# A minibinder at the surface of a DinB-like domain

The starting design was a helical minibinder of 67 residues, set against a DinB-like domain-containing protein. Nothing was measured in a lab: the structures and the effect of every swap were computed predictions.

Target sequence: MDTFVNDKFYETRDQLFEEITLLSDAQFNRKPDKDKWSIAQVCHHLVLLDERVITVISSGLKKLDSTQNERKEIHTILLDRTKKFIAPEMIEPSIEPFEVEQMLNMLNESRKELMRFLSTIEDESILAKKSVMHPALGELSLDQWIELIYLHEQRHISQIKEIKLLCEIEK

Starting binder: QDFFEGWSEEDQEEFMSNFARQFLEDNGMTPEEFRERYAKDPDFRDRYMRDAYQWYQEFWPFLFADQ

Predicted structure:
Amino acid sequence: MDTFVNDKFYETRDQLFEEITLLSDAQFNRKPDKDKWSIAQVCHHLVLLDERVITVISSGLKKLDSTQNERKEIHTILLDRTKKFIAPEMIEPSIEPFEVEQMLNMLNESRKELMRFLSTIEDESILAKKSVMHPALGELSLDQWIELIYLHEQRHISQIKEIKLLCEIEK
Amino acid sequence: QDFFEGWSEEDQEEFMSNFARQFLEDNGMTPEEFRERYAKDPDFRDRYMRDAYQWYQEFWPFLFADQ
């Protein structure tokens, strides 16, 4: 995997852990509102996304090369949190509380499996040539699907910082 | 089902347009074949809408969900 992309994965994950590692379990599971996620639920969502994206990229690797190679402006879109969608019931984060240490282990394990999967990609030049349809972004090349992973995590780091403010959690 | 609650019309149209393109590719179907079958076959219409909902369920984490 490209050194720049690997650096982005590690840098973003370090920022996530900086936000959550020192929280008490009570702070970690506090909801800012009955209809909003706790920090624990946001983190569990990130675990599920790491697992799901393996399937997406794996399926894209099996496709014929795409004739559409236009790069999308995904950085701006993903960091703009004004668009929010309601999660379907079957993929909502667990309502049971998590210990911080438990979630750190889950995040490490799902990311380890994702990075192992990405390392199996021998010819990285095909990542720009193959694509999978994104429901909001349209036909998205696999190299941009990979960029989406850490950009989406950055979006949720911003959400975690917002939850801390709403719940009056000191850094 | 109304999984589009809170979405602009533009976002709803884009989602359904992207799903339609994916559906045609997955089924090796031309737009003309789709239109004919959609018009004539109520079971096909029902399946198409269920597949759209399943696609939403599979891909919603990538739709910038942060409830």

The binder's helix 1 lay along target M133 and P135. The end of helix 3 pressed binder F59, W60, P61 and F62 against a largely nonpolar surface that included target L49, V56 and W145. The binder's tail, residues 63 to 67, ran past target F85, R155 and W37.

Each trial made swaps in the running best binder, and they were carried forward only if predicted affinity increased.

## The two contact helices and the tail

Trial 1, F59M+F64Y, increased predicted affinity and became the running best. In helix 3, methionine kept phenylalanine's contacts with target V56, P135 and W145. In the tail, tyrosine stayed among target I77, L78, F85 and L137 and also reached H134, while its backbone hydrogen bond moved from target R155 to F85. Both swaps preserved nonpolar packing, but their separate effects were unknown.

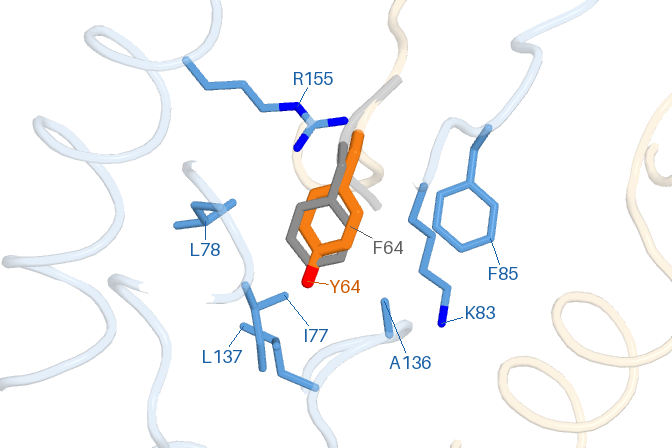
F64Y beside target I77, L78, F85 and R155, with the old side chain gray, the new one orange and target residues blue. Here and below, any dashes link polar atoms that lie close in one sampled model; the text goes by what most predictions agree on, which may be fewer bonds.

Trial 2, E5F+W55A+W60F, sharply decreased predicted affinity. In helix 3, W55 had covered target M133, H134 and P135, and W60 had met target W37, H45, L48 and A87. The binder's loop residue E5 had only grazed target I86. The variant could not be placed reliably, so the loss of two broad tryptophan surfaces was only a plausible cause.

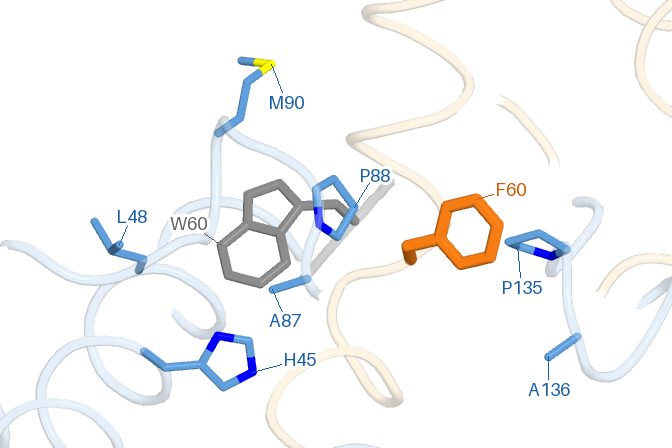
W60F with target H45, L48, A87 and P88.

In trial 3, D11N+E14I+R21K increased predicted affinity, and all three helix 1 swaps were kept. D11 and E14 had both formed salt bridges with target K83. N11 instead hydrogen bonded to the backbone of target K84 while staying against F85, and I14 rested on target A136. K21 touched target M133, as arginine had. Exposed salt bridges often contribute little, so the new contacts may have been a favorable exchange.

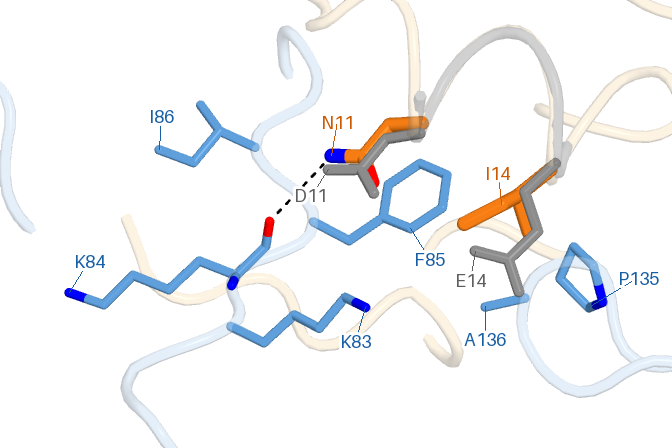
D11N and E14I near target K83, K84, F85 and A136.

Trial 4, M59K+Q67M, brought a large decrease in predicted affinity. Lysine retained target P135 but lost V56 and W145, suggesting that a charge suited this nonpolar patch poorly. At the binder's tip, M67 touched target W37 and A87 but lacked the backbone hydrogen bond that Q67 had made with W37. Either loss could have mattered.

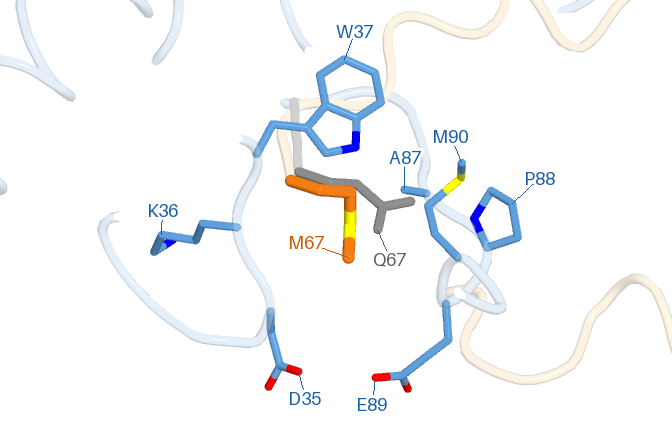
Q67M near target K36, W37 and A87.

Trial 5, L63M+A65V, left predicted affinity essentially unchanged. In the tail, M63 added target A136 to leucine's contacts with F85 and P135. V65 settled against target W37, F85 and A87, where alanine had made little contact, and binder D66 gained a hydrogen bond to target Q159. These additions brought no evident benefit, and the swaps were dropped.

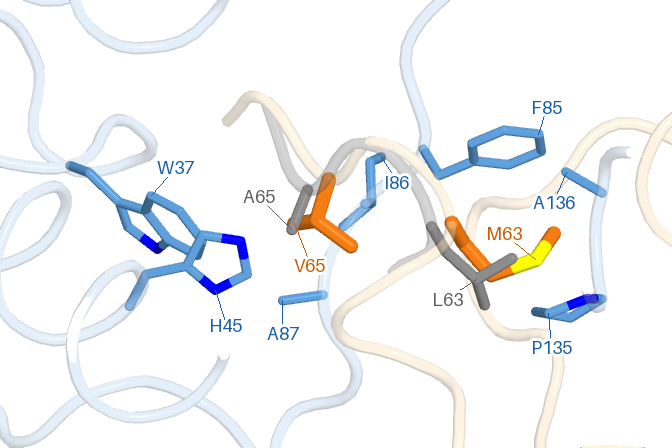
A65V and L63M among target W37, F85, A87 and P135.

## Helix 1 and the junction of helix 3 with the tail

With F15L+N18Y in trial 6, predicted affinity decreased steeply. L15 still touched target P135 and added F85. N18 had hydrogen bonded to the backbone of target H134 and P135, whereas tyrosine spread as far as target G138 without those bonds. Binder I14 also lost target A136, and binder E25 lost a salt bridge to target K63. Wider coverage apparently could not replace well-placed polar contacts, although L15 may have contributed.

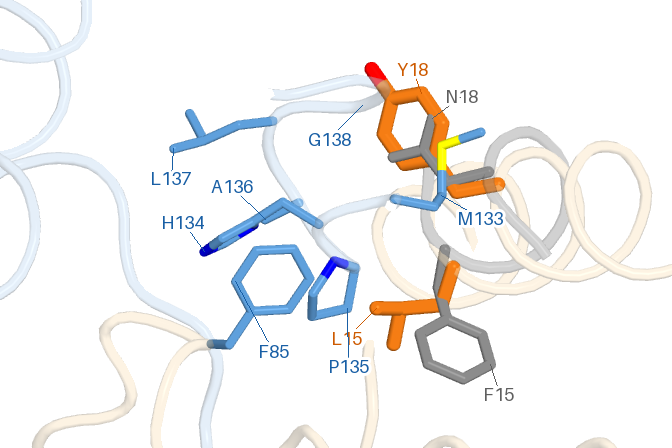
N18Y and F15L beside target F85 and the stretch from M133 to G138.

Trial 7, F15M+Y56Q, also decreased predicted affinity greatly. M15 stayed on target P135. In helix 3, Y56 had skimmed target A87 through M90, and glutamine found no lasting partner. Binder M59 lost target W145, while binder W60 gained target A87. These modest changes did not explain so large a decrease; perhaps the two rings had also supported the binder's fold.

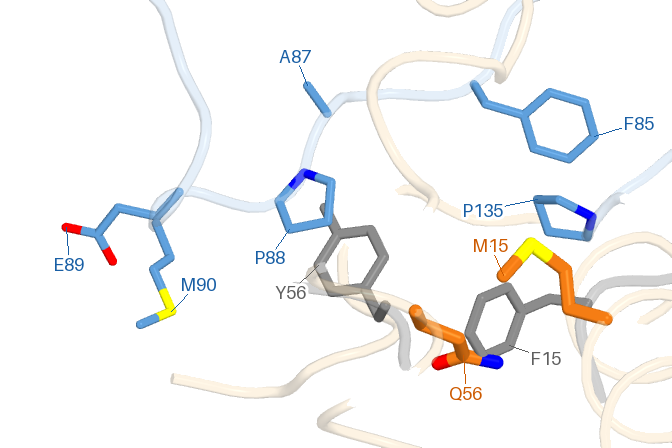
Y56Q and F15M with target F85, P88, M90 and P135.

Trial 8, P61R+L63N+A65L, produced a large decrease in predicted affinity. Near the end of helix 3, P61 had sat against target L49, with a backbone hydrogen bond to target H45. L63 had bridged target F85 and P135, while A65 had made only glancing contacts. No dependable binding arrangement emerged, possibly because charged and polar groups had replaced two nonpolar contacts.

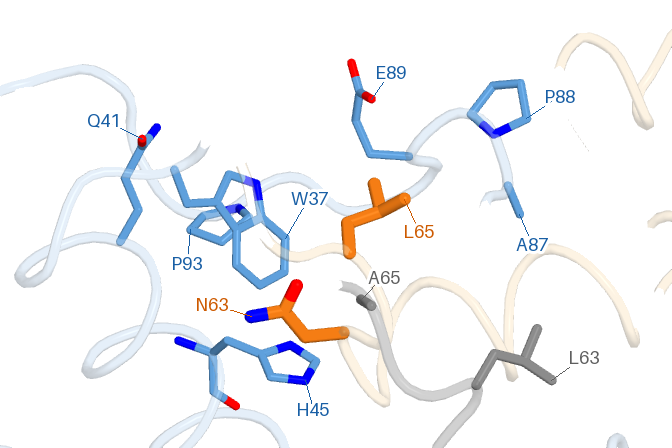
L63N and A65L, with the variant laid onto the earlier design's pose, near target W37, H45 and A87.

In trial 9, I14V+L63Q+A65V decreased predicted affinity. V14 still reached target A136, and V65 only brushed the target this time. Q63 kept target P135 but lost F85. Since methionine at 63 had been tolerated alongside the same V65, a preference for a nonpolar side chain there was a reasonable inference, though I14V could also have mattered.

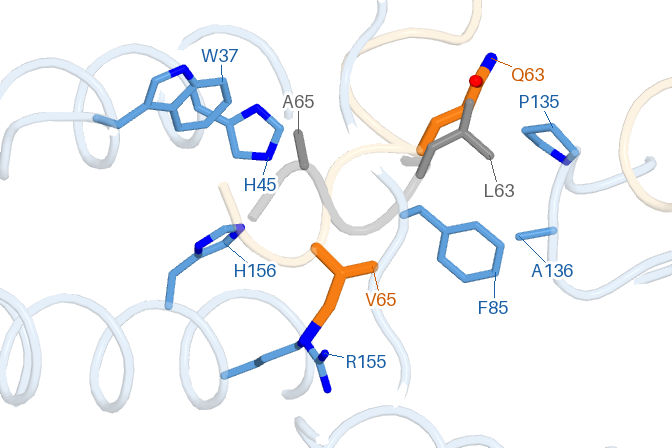
A65V and L63Q near target W37, F85, P135 and H156.

## Around target M133 to G138 and R155

Trial 10, N18H+E58M+D66F, held predicted affinity about level and was not carried forward. Histidine extended to target G138 while preserving asparagine's hydrogen bonds. In helix 3, M58 kept a backbone bond to target R52 and added packing against R52 and T55. F66 gave up aspartate's salt bridges with target R81 and R155 to enter the pocket around target I77, L78 and L137, where binder Y64 sat in the running best. Binder I14, M59 and Q67 lost contacts, so gains and losses may have cancelled.

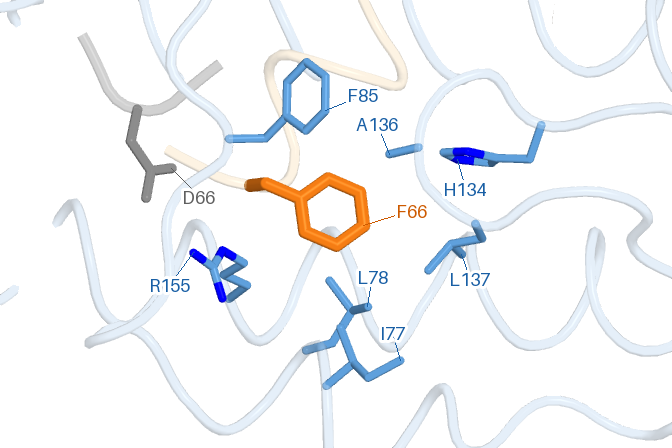
D66F, with the old binder laid onto the new pose, among target I77, L78, F85 and R155.

Trial 11, N18F+Q67Y, decreased predicted affinity. Like tyrosine earlier, F18 covered more of the target but made no hydrogen bonds to its backbone. Y67 leaned on target K36 and W37 without glutamine's backbone bond, and binder W7, I14 and E25 lost contacts. Taken together, the variants at 18 suggested that hydrogen bonding mattered more than size, though none was tested alone.

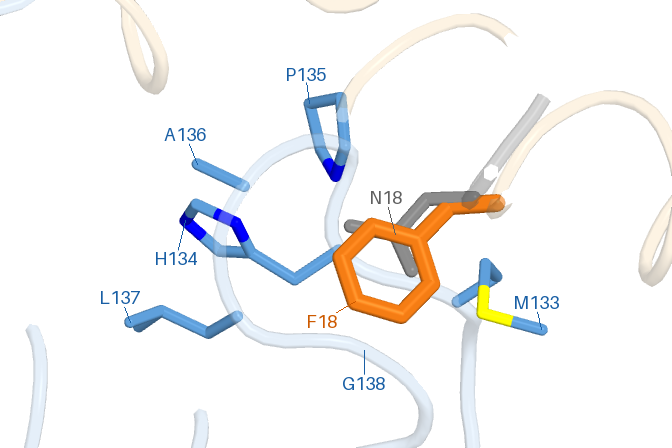
N18F along target M133 through G138.

For F15W+F62M+Y64F in trial 12, predicted affinity decreased again. W15 remained on target P135, and F64 filled the same pocket as tyrosine. At the end of helix 3, M62 kept most of phenylalanine's partners, including target L49, V53 and W145, but traded V56 for P135. The contacts offered no clear explanation, although a flexible chain might have filled that site less snugly than a ring.

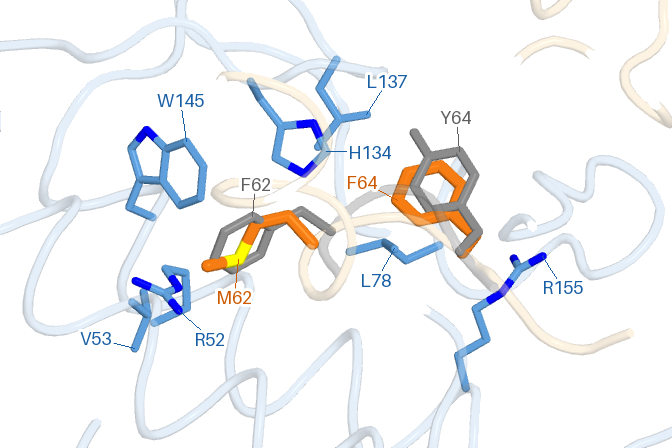
Y64F and F62M among target V53, L78, H134, L137 and W145.

Trial 13, M59K+Y64T, decreased predicted affinity by a wide margin. Lysine again lost target W145, though this time it retained V56. Threonine touched only target R155, giving up tyrosine's contacts with I77, L78, F85, A136 and L137. The pair probably weakened two hydrophobic sites at once, one through charge and the other through lost bulk.

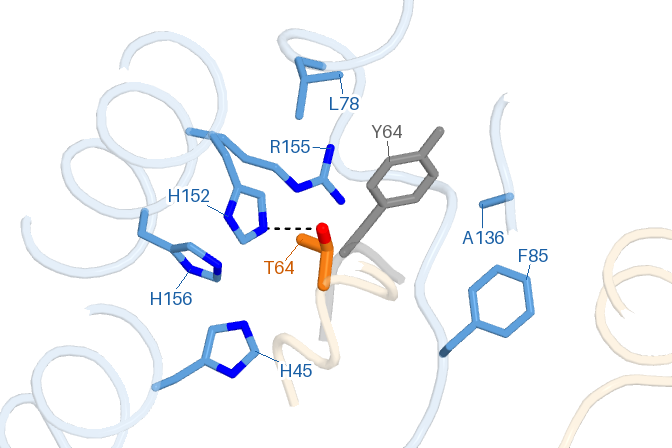
Y64T near target L78, F85, A136 and R155.

## Around target W37 and the F85 loop

In trial 14, N11D+F15E+Q67E sharply decreased predicted affinity. Binder N11 had bonded to the backbone of target K84, F15 had covered target P135, and Q67 had held target W37. The variant's placement was too uncertain to interpret. Aspartate at 11 had been compatible with the starting pose, so the charges at 15 and 67, or the combined negative charge, were likelier causes.

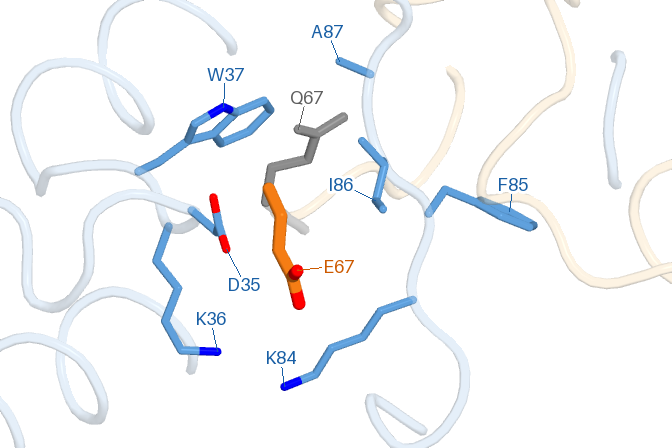
Q67E with target D35, K36, W37 and K84.

Trial 15, N11W+W60R+Y64M, gave a decrease in predicted affinity. W11 lay on target P135 and A136 instead of K84 and F85. R60 kept tryptophan's contact with target I91 and bonded to its backbone, but lost E92. M64 left tyrosine's pocket and merely grazed target H156, while binder M59 and L63 lost target W145 and F85, respectively. As with threonine, losing the ring at 64 may have loosened the tail.

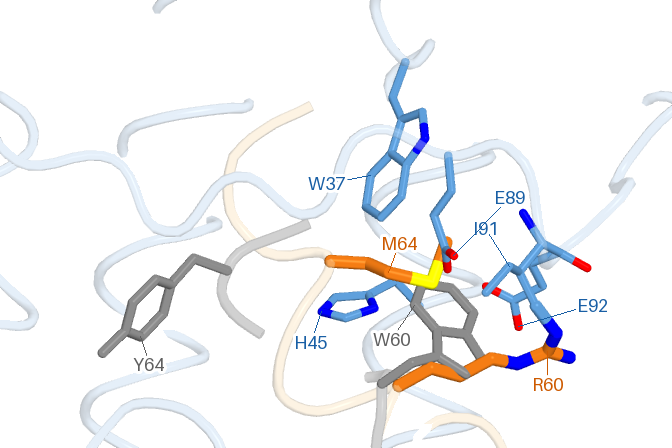
Y64M and W60R, with the old binder laid onto the new pose, near target W37, H45, I91 and E92.

Trial 16, A20M+A65F, increased predicted affinity, and both swaps entered the running best. Position 20 in helix 1 made no consistent target contact before or after. In the tail, F65 lay against target W37, F85, I86 and A87, a surface alanine had left largely uncovered. That packing was the likelier source of the gain, though an indirect effect of M20 was not excluded.

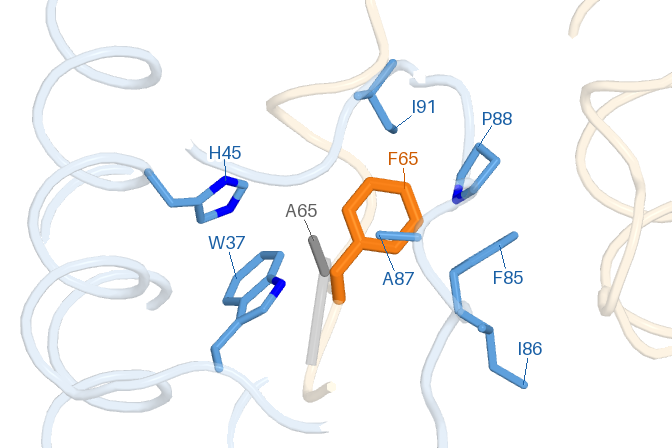
A65F beside target W37, F85, I86 and A87.

With W7M+E13Q in trial 17, predicted affinity decreased. In the loop before helix 1, W7 had rested on target F85 and hydrogen bonded to the backbone of I86. Methionine, which has no side-chain donor, kept only the packing. Neither residue at binder position 13 engaged the target steadily, so the missing bond was a plausible cause.

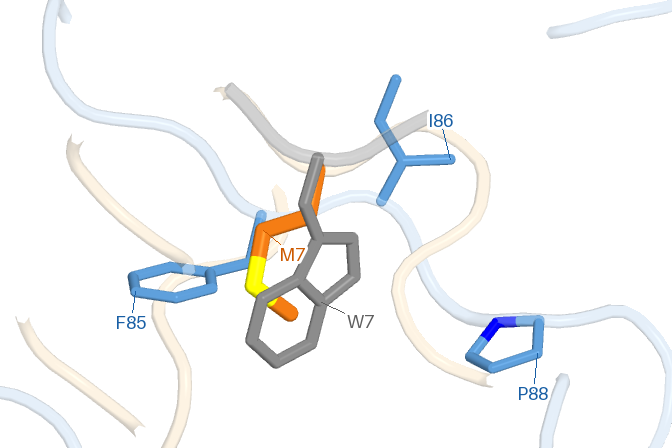
W7M near target F85, I86 and P88.

Trial 18, F62Q+F65E, greatly decreased predicted affinity. Q62 hydrogen bonded to target H134 and touched L148 and H152, abandoning the site formed by L49, V53, V56 and W145. E65 left target W37 for salt bridges with R81, K84 and R155. The binder shifted, and its D66 lost target R81 and K84. The new polar contacts apparently could not repay the loss of two aromatic anchors.

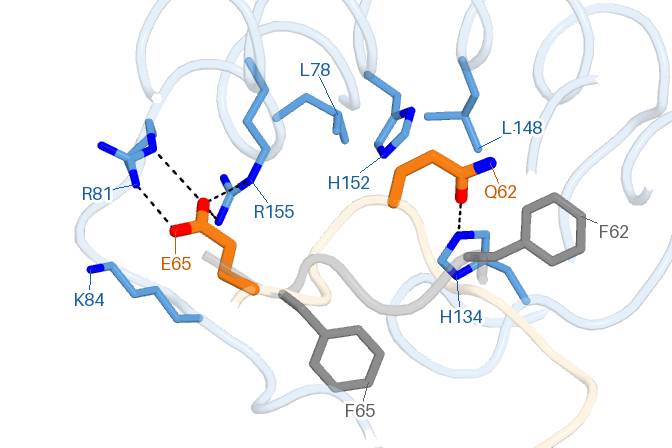
F65E and F62Q among target R81, K84, H134, H152 and R155.

## The whole interface

The overall best design came from trial 16 and carried D11N+E14I+A20M+R21K+F59M+F64Y+A65F. Its predicted affinity was far higher than that of the start, and its interface was modelled with confidence.

Final binder: QDFFEGWSEENQEIFMSNFMKQFLEDNGMTPEEFRERYAKDPDFRDRYMRDAYQWYQEMWPFLYFDQ

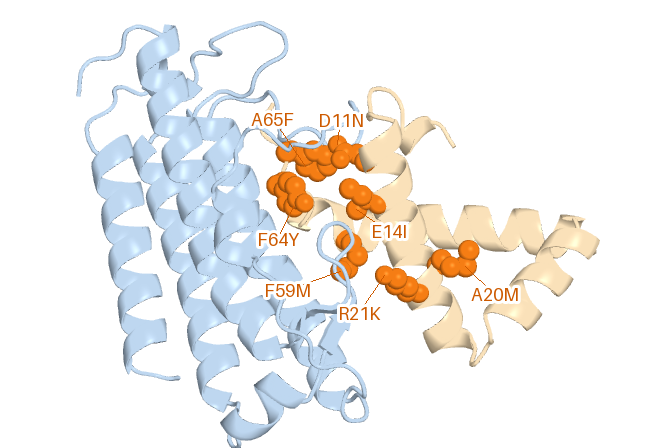
The whole final complex, with the target pale blue, the binder pale orange and side chains that differ from the start as orange spheres.

Because every trial combined swaps, preferences at single positions remained inferences. The predictions favored aromatic anchors at three binder positions: F62 against target L49, V53 and W145; Y64 against target F85, A136 and L137; and F65 between target W37 and the F85 loop. Around these, they favored nonpolar binder residues M59, P61 and L63, and retaining the rings of W55, Y56 and W60.

They also favored hydrogen bonds to the target's exposed backbone, supplied by binder W7, N11, N18 and Q67, with histidine tolerated at 18. Binder I14 and F15 provided nonpolar cover for target A136 and P135. Binder D66 paired with target R81 and R155, although a rearranged tail tolerated phenylalanine there.

The predictions disfavored designs with charged or polar side chains at 59 through 63 or at 65, no ring at 62 or 64, a replacement for F15, or a ring at 18 that gave up the backbone hydrogen bonds. Extra contact alone did not reliably raise predicted affinity; the favored designs added it while leaving the existing hydrophobic anchors seated.